The target is a YbjN domain-containing protein from Catalimonadaceae.

Target sequence: MDLLQFLQNLAEELEGSFSEYDEHTSVIVVPMKDGRFQSVQGKIHSLDDQDTKMITFTSKVCPYYHQMDLVDFMTENKKMIFSKFTVDNTFIKTEASVFLEFVSDHNKNFLKDMIHEVAEMADKWEHKLTGLDVF

Starting nanobody, numbered sequentially rather than by an antibody scheme: QVQLQESGGGLVQAGGSLRLSCKASGITVSGNQMTWYRQAPGKERELVALIAVNGKTYTVDSVKGRFTISRDNVQNTVYLEMNNLKPEDTAVYYCNAEDFREDEEYWGQGTQVTVSS

Structure prediction before any mutation:
């Protein structure tokens, strides 16, 4: 199965769209509640000197500030099934990784649910934080 | 060096129309996800419309049917066509480019849109 064709089909099943940016980077735009939408980035990378490849799906939640209390995000991680909140230098993100060999028709429903959770939890918490700031 | 420059904002009466432009340099609008955001006074910046690399467009429900995002790859410019404007659309509108390959994003300085009743 061509990986790009699989991801395009999977994006269609999520009622979204797929864009390839380069050989290692793709984005799925996923529709969310209330006519919102969330971008999920998929990046392919290799483990060290091995031929094993992984794809990591991420979505941005909000900018990270050094004063920010992360306990709520860590608490929510206990409830999430496929993905977790993570912090890089600039953003809080939702994130899930799988071996690239796992990306196939056999595992399609698992991958769809995983990508949907990545998008949904990023959208939910981004929207929740925006609501708090309007006070 | 990447630059995004918005233009086309201004004062307009309710029911009127404006066309915002975002001229890009240092990147291509066809090679990146381009997004319009807006920020009203006292509110957080919110996504308004997005055009993906594949050309598919998305708009949030509050502006669906009234706003249209598009791009001109020759002029390297993204547009936001805003029709039937309402006072609630009053905000500073920002152009954003996201380069997912390099995990970089770029912002313009914003253009003010003011809709009077």
């Amino acid at each position: 199965m061509d990986l790009l064709q699989f991801l395009q089909n999977l994006a269609e099943e999520l009622e979204g769209s797929f864009s390839e940016y380069d050989e290692h980077t793709s984005v799925i735009v996923v529709p969310m509640k209330d006519g919102r939408f969330q971008s999920v980035q998929g990046k392919i990378h290799s483990l060290d000197d091995q031929d094993t490849k992984m794809i990591t799906f991420t979505s941005k939640v909000c900018p990270y500030y050094h004063q920010m209390d992360l306990v709520d995000f860590m608490t929510e991680n206990k409830k999430m099934i496929f993905s977790k909140f993570t912090v890089d230098n600039t953003f809080i993100k939702t994130e899930a990784s799988v071996f690239l060999e796992f990306v196939s028709d056999h595992n399609k429903n698992f991958l769809k649910d995983m990508i949907h959770e990545v998008a949904e939890m990023a959208d939910k918490w981004e929207h929740k934080l925006t609501g708090l700031d309007v006070f | 060096q990447v630059q995004l420059q918005e233009s086309g904002g201004g004062l307009v009466q309710a029911g009127g129309s404006l066309r915002l432009s975002c001229k890009a340099s240092g990147i291509t609008v066809s090679g990146n996800q381009m997004t319009w955001y807006r920020q009203a006074p006292g509110k957080e910046r919110e996504l308004v419309a997005l055009i993906a690399v594949n050309g598919k467009t998305y708009t949030v429900d509050s502006v669906k049917g009234r706003f249209t995002i598009s791009r001109d790859n020759v002029q390297n410019t993204v547009y936001l066509e805003m029709n039937n404007l309402k006072p609630e659309d009053t905000a500073v509108y920002y152009c954003n480019a996201e380069d997912f390959r390099e995990d970089e994003e770029y912002w313009g300085q914003g253009t003010q849109v003011t809709v009077s009743s």

All structures and binding changes here are computed predictions, not lab measurements.

What happens when the binder takes V53T and N54S in CDR2, plus F100Q in CDR3?

Result: A large predicted loss against the starting design, our first reference. There, V53 rests on target Y21, N54 hydrogen-bonds to the backbone of target F18, and F100 lies against target Y21, V27 and Q41. The new design cannot be placed reliably on the target. Making two nonpolar neighbours of Y21 polar may be the cause, though N54S could also contribute.

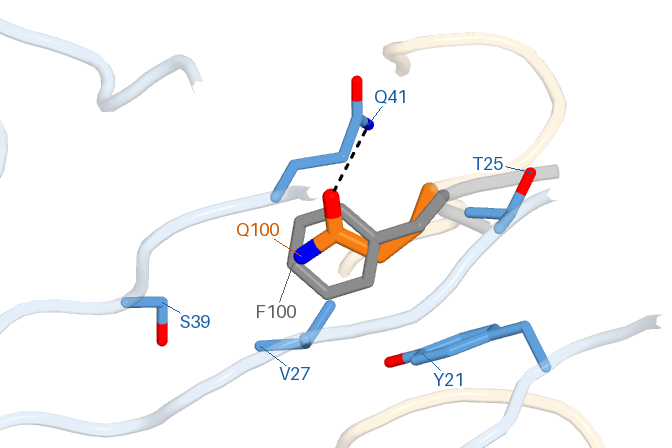
F100Q near target Y21, V27 and Q41, with the old side chain in gray, the new one in orange and target residues in blue. Throughout, dashed lines are the polar contacts of just the one model drawn; the text follows the consensus of the predictions, so the two can differ.

How do Q33L in CDR1, N54Y and F100I fare together?

Result: The design is far inferior by the score, and its position on the target is uncertain. Leucine cannot make Q33's hydrogen bond to target S39, tyrosine is much bulkier than N54, and isoleucine lacks the flat ring of F100. Any of these could matter.

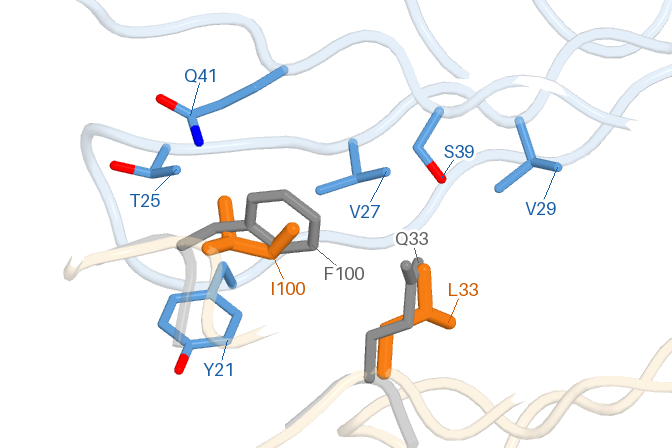
F100I and Q33L among target Y21, V27, S39 and Q41.

What about Y58F in CDR2 with F100W?

Result: The modelled interface improves, and this design becomes the reference. F58 gives up tyrosine's hydrogen bond to target S17, but keeps its contacts with target V29 and F37 and settles against G16 and S17. W100 still covers target Y21, V27 and Q41 and now reaches S39, although its backbone bond to target K43 goes, as does binder L47's contact with F37. Broader aromatic packing plausibly explains the gain, but neither replacement can be credited alone.

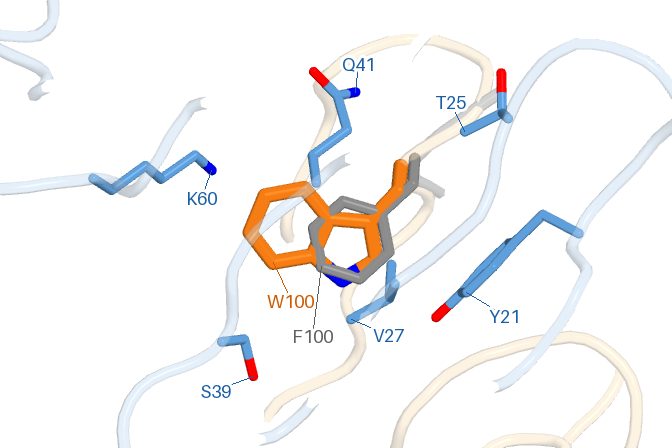
F100W beside target Y21, V27, S39 and Q41.

What do N32G, R101K and D103L do?

Result: They are predicted to be very harmful, and no dependable complex emerges. In the reference, N32 only grazes target Y21, R101 contacts target Y21 and D22, and D103 forms a hydrogen bond to target Q41 and a salt bridge with K43. Leucine's side chain can supply neither of those polar links, which makes D103L a reasonable suspect.

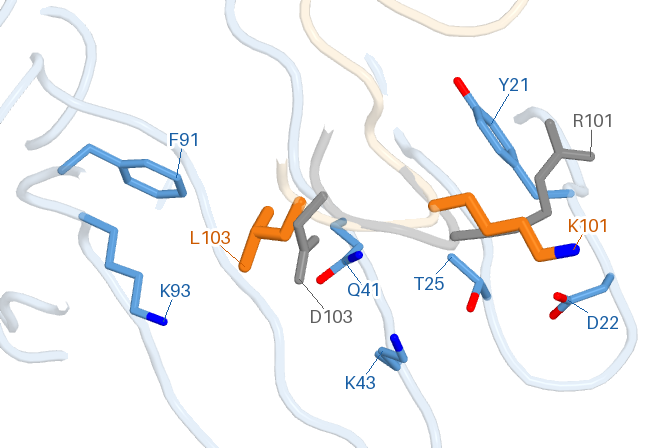
R101K and D103L with target Y21, D22, Q41 and K43.

How does the binder respond to Q33E, V53A and N54D?

Result: A predicted gain, so all three enter the reference. E33 keeps the hydrogen bond to target S39, though its backbone bond to target Y21 is absent in this model. The smaller A53 still meets Y21. D54 retains a backbone hydrogen bond to target S19 while dropping the bond to F18. Elsewhere, binder L47 and L50 pick up contacts with target F37, and L50 also with V29. The replaced residues gain no partners themselves, so the benefit may come from how the nanobody sits as a whole.

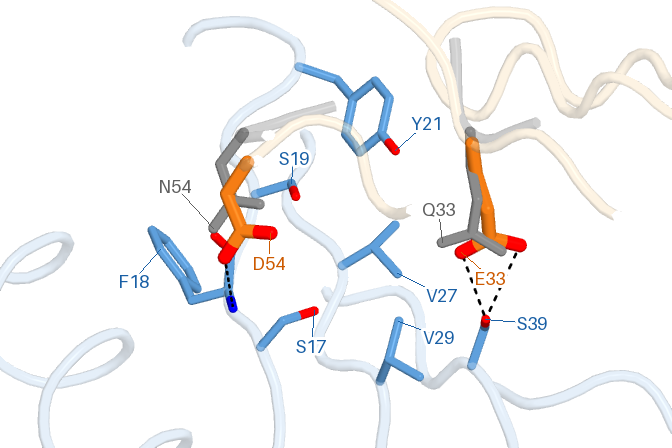
Q33E and N54D near target F18, S19, Y21 and S39.

What follows from G31K and A53P?

Result: The modelled interface deteriorates sharply, and the nanobody docks differently. K31 leans on target Y21, which G31 hardly reached, while P53 loses alanine's contact with that ring and only skims target S19, V27 and S39. Proline may constrain CDR2 awkwardly, or the long lysine may favor the shifted arrangement.

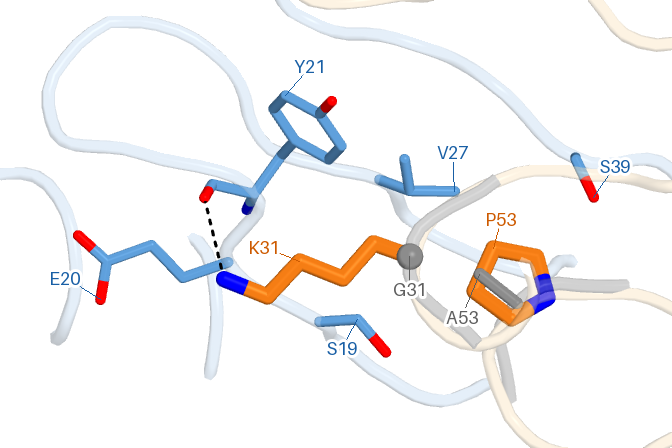
A53P and G31K near target S19, Y21, V27 and S39, with the old binder overlaid on the new pose.

And A52G with D54G?

Result: This pair brings a large predicted loss, with no trustworthy binding geometry. In the reference, A52 sits at the edge of contact with target S17, S19 and V29, and D54's backbone bonds to S19. Glycine could make that bond too, so a possible explanation is that CDR2 becomes too flexible to hold its shape.

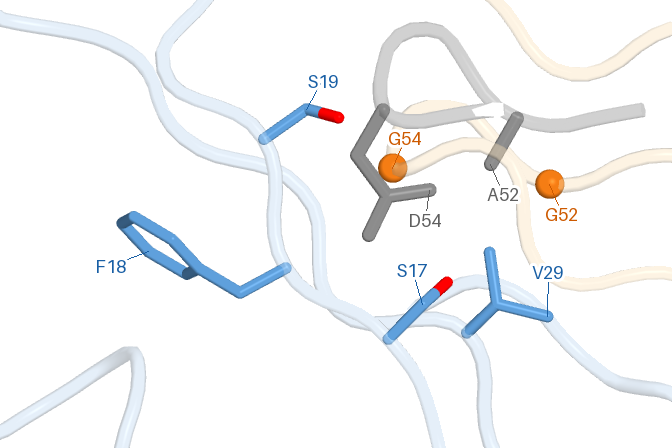
D54G and A52G alongside target S17, F18, S19 and V29.

How do L50Y and A52K compare with the reference?

Result: They are far inferior by the score, and the prediction settles on no clear placement. L50 normally nestles against target V29 and F37, with A52 close by. Both replacements add bulk, and lysine adds charge near a nonpolar patch, so crowding or a poorly accommodated charge may be responsible.

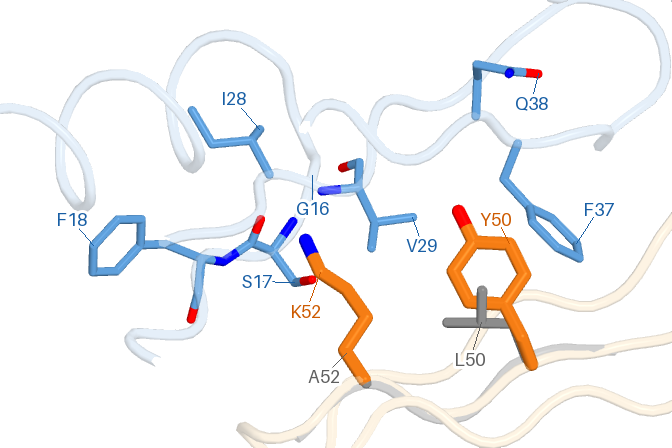
L50Y and A52K overlaid on the earlier design's pose, near target S17, V29 and F37.

What does E98M in CDR3 do on its own?

Result: It is predicted to be helpful and is carried into the reference. E98 forms a salt bridge with target K60, whereas M98 lies against that lysine. Binder D61 also regains contact with target G35, while binder V60 leaves target R36. Lysine has a long hydrocarbon stem that methionine can cover, and a salt bridge must repay the cost of pulling charges out of water. That balance may favor methionine here.

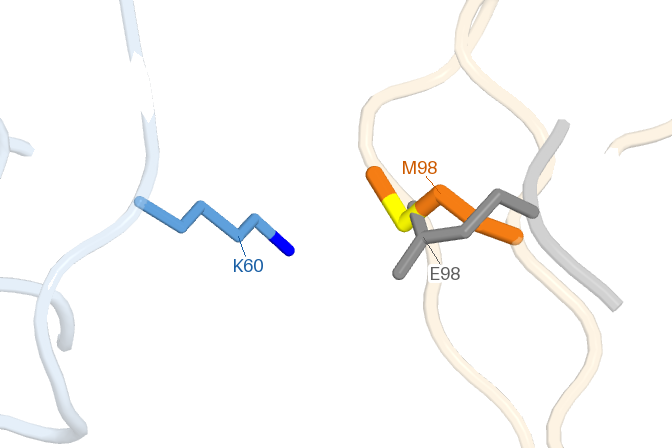
E98M next to target K60.

What is the effect of R101N?

Result: A predicted loss. R101 rests on target Y21 and hydrogen-bonds to its backbone, but N101 only brushes target Y21 and D22. Binder D103 also trades target Q41 and K43 for salt bridges with K60 and K93. Asparagine seems too short to do arginine's job, and the new salt bridges evidently do not compensate.

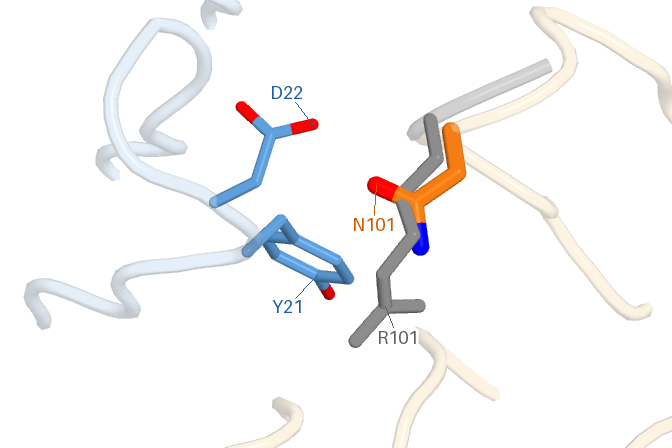
R101N with target Y21 and D22.

How does D54I fare?

Result: The modelled interface deteriorates greatly. I54 touches target S19, but the backbone hydrogen bond to that serine is gone. The effects spread: binder E33 loses a backbone bond to target Y21 that the current reference has, and binder D103 leaves target Q41 and K43 for K93. A branched, nonpolar side chain may disturb the loop's shape, which would explain why even a backbone contact depends on the side chain.

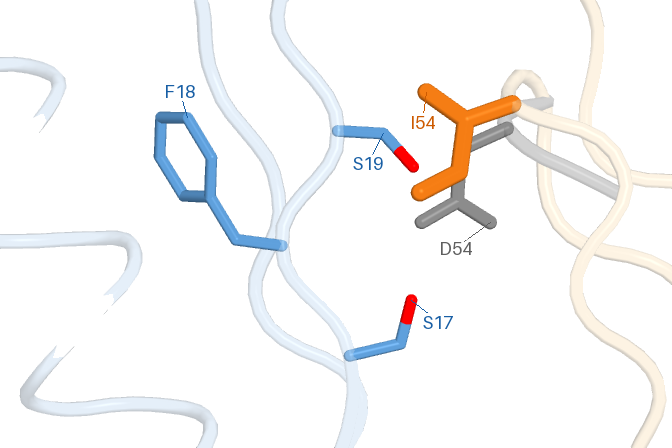
D54I beside target S17, F18 and S19.

What comes of pairing K56T with W100P?

Result: The pair is predicted to be strongly harmful. K56 lies along target S17 and hydrogen-bonds to the backbone of G16, while the shorter T56 scarcely reaches S17. P100 keeps contact with target Y21, V27 and Q41 but loses S39, and its backbone bond moves from Q41 to K43. Binder E33 and D54 lose their backbone bonds too. Both loops seem to fit less well, and the blame cannot be divided.

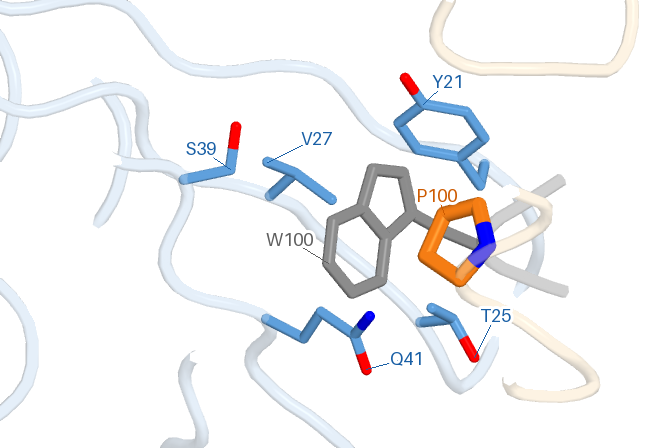
W100P among target Y21, V27, S39 and Q41.

What about M98E together with W100Y?

Result: The combination is predicted to be harmless, scoring about level with the reference, which stays. E98 restores the salt bridge with target K60. Y100 covers target Y21, V27 and Q41, though not S39. Tyrosine therefore looks like a workable ring here, at least alongside E98. The contacts do not explain why giving up M98 carries no net cost this time.

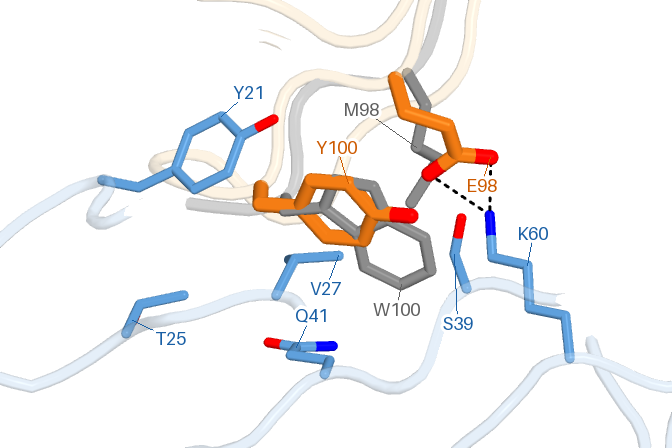
W100Y and M98E with target Y21, V27, Q41 and K60.

Where do L50I and K56W lead?

Result: To a large predicted loss. I50 still touches target F37. W56 lies on target S17 and V29 but lacks lysine's bond to the G16 backbone. Meanwhile binder F58 loses those same residues, S17 and V29, and binder D54 loses its bond to target S19. The tryptophan may be competing with F58 for one surface, although L50I could share responsibility.

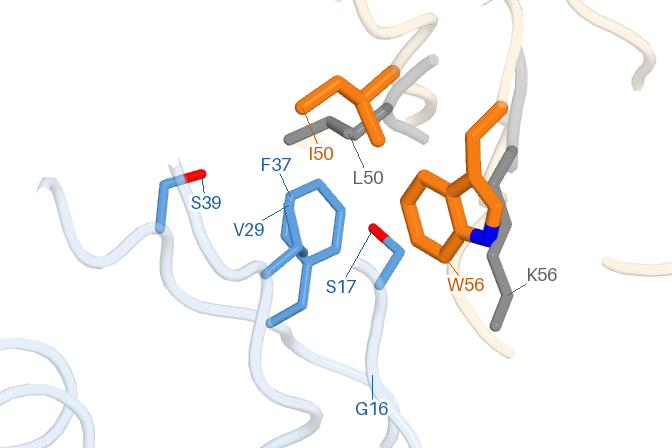
K56W and L50I near target G16, S17, V29 and F37.

How do G31D, D54Q and W100F work out?

Result: By the score, this design is far inferior. D31 remains as marginal to target Y21 as glycine was. Q54 contacts target S19 without the backbone hydrogen bond, and F100 loses target S39 and the backbone bond to Q41. Binder M98 leaves target K60, and binder D103 again swaps target Q41 and K43 for K93. The resemblance to D54I points toward position 54, though the smaller ring at 100 may add to the damage.

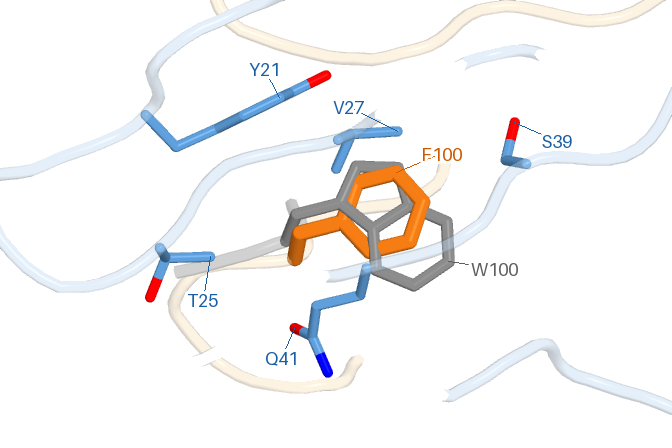
W100F beside target Y21, V27, S39 and Q41.

What happens with L50N, F58Y and R101K?

Result: The modelled interface deteriorates markedly. L50 rests on target F37, but N50 finds no stable partner. Y58 holds target V29 and F37 while losing G16 and S17. K101 touches target Y21 and D22 without arginine's bond to the Y21 backbone, and binder D61 lets go of target G35. Each replacement gives something up, so the loss may be cumulative.

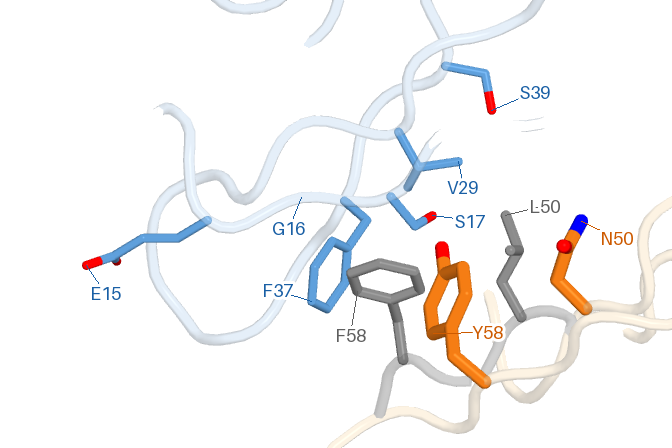
F58Y and L50N with target G16, S17, V29 and F37.

The best design overall is the reference established by E98M. It carries Q33E, V53A, N54D, Y58F, E98M and F100W, is far superior to the start by the score, and has a confidently predicted interface.

Final sequence: QVQLQESGGGLVQAGGSLRLSCKASGITVSGNEMTWYRQAPGKERELVALIAADGKTFTVDSVKGRFTISRDNVQNTVYLEMNNLKPEDTAVYYCNAMDWREDEEYWGQGTQVTVSS

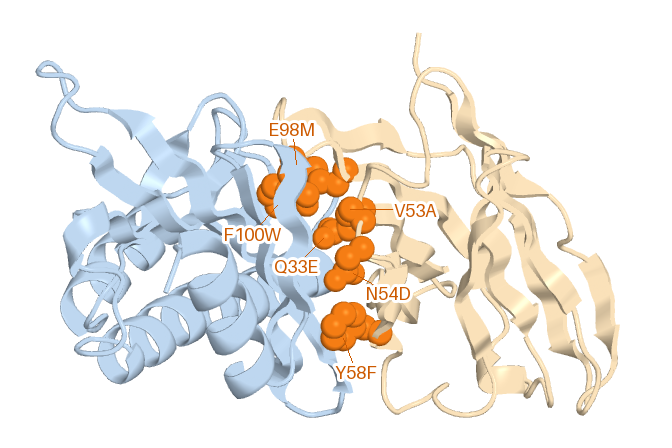
The whole final complex, with the target in pale blue, the binder in pale orange and side chains that differ from the start as orange spheres.

So what does this target want from a binder? The predictions favor aromatic cover on two patches. Around target Y21, V27 and Q41, they favor tryptophan at binder position 100, with tyrosine a possible alternative, while a small nonpolar residue at 53 also meets Y21. Around target V29 and F37, they favor phenylalanine at binder position 58, supported on F37 by binder L47, L50 and V60.

Polar contacts frame those patches. In the best model, binder E33 bonds to target S39, K56 and R101 reach the target backbone at G16 and Y21, D61 holds target G35, and D103 pairs with target Q41 and K43. The clearest evidence comes from single replacements: aspartate is favored over isoleucine at 54, arginine over asparagine at 101, and methionine over glutamate at 98, beside target K60.

The predictions disfavor changes that cost position 54 its backbone bond to target S19, or position 101 its reach to Y21. Designs with a nonaromatic residue at 100, glycines or proline at 52 to 54, or extra bulk at 50, 52 or 56 also score poorly, though those warnings rest on replacements made in combination.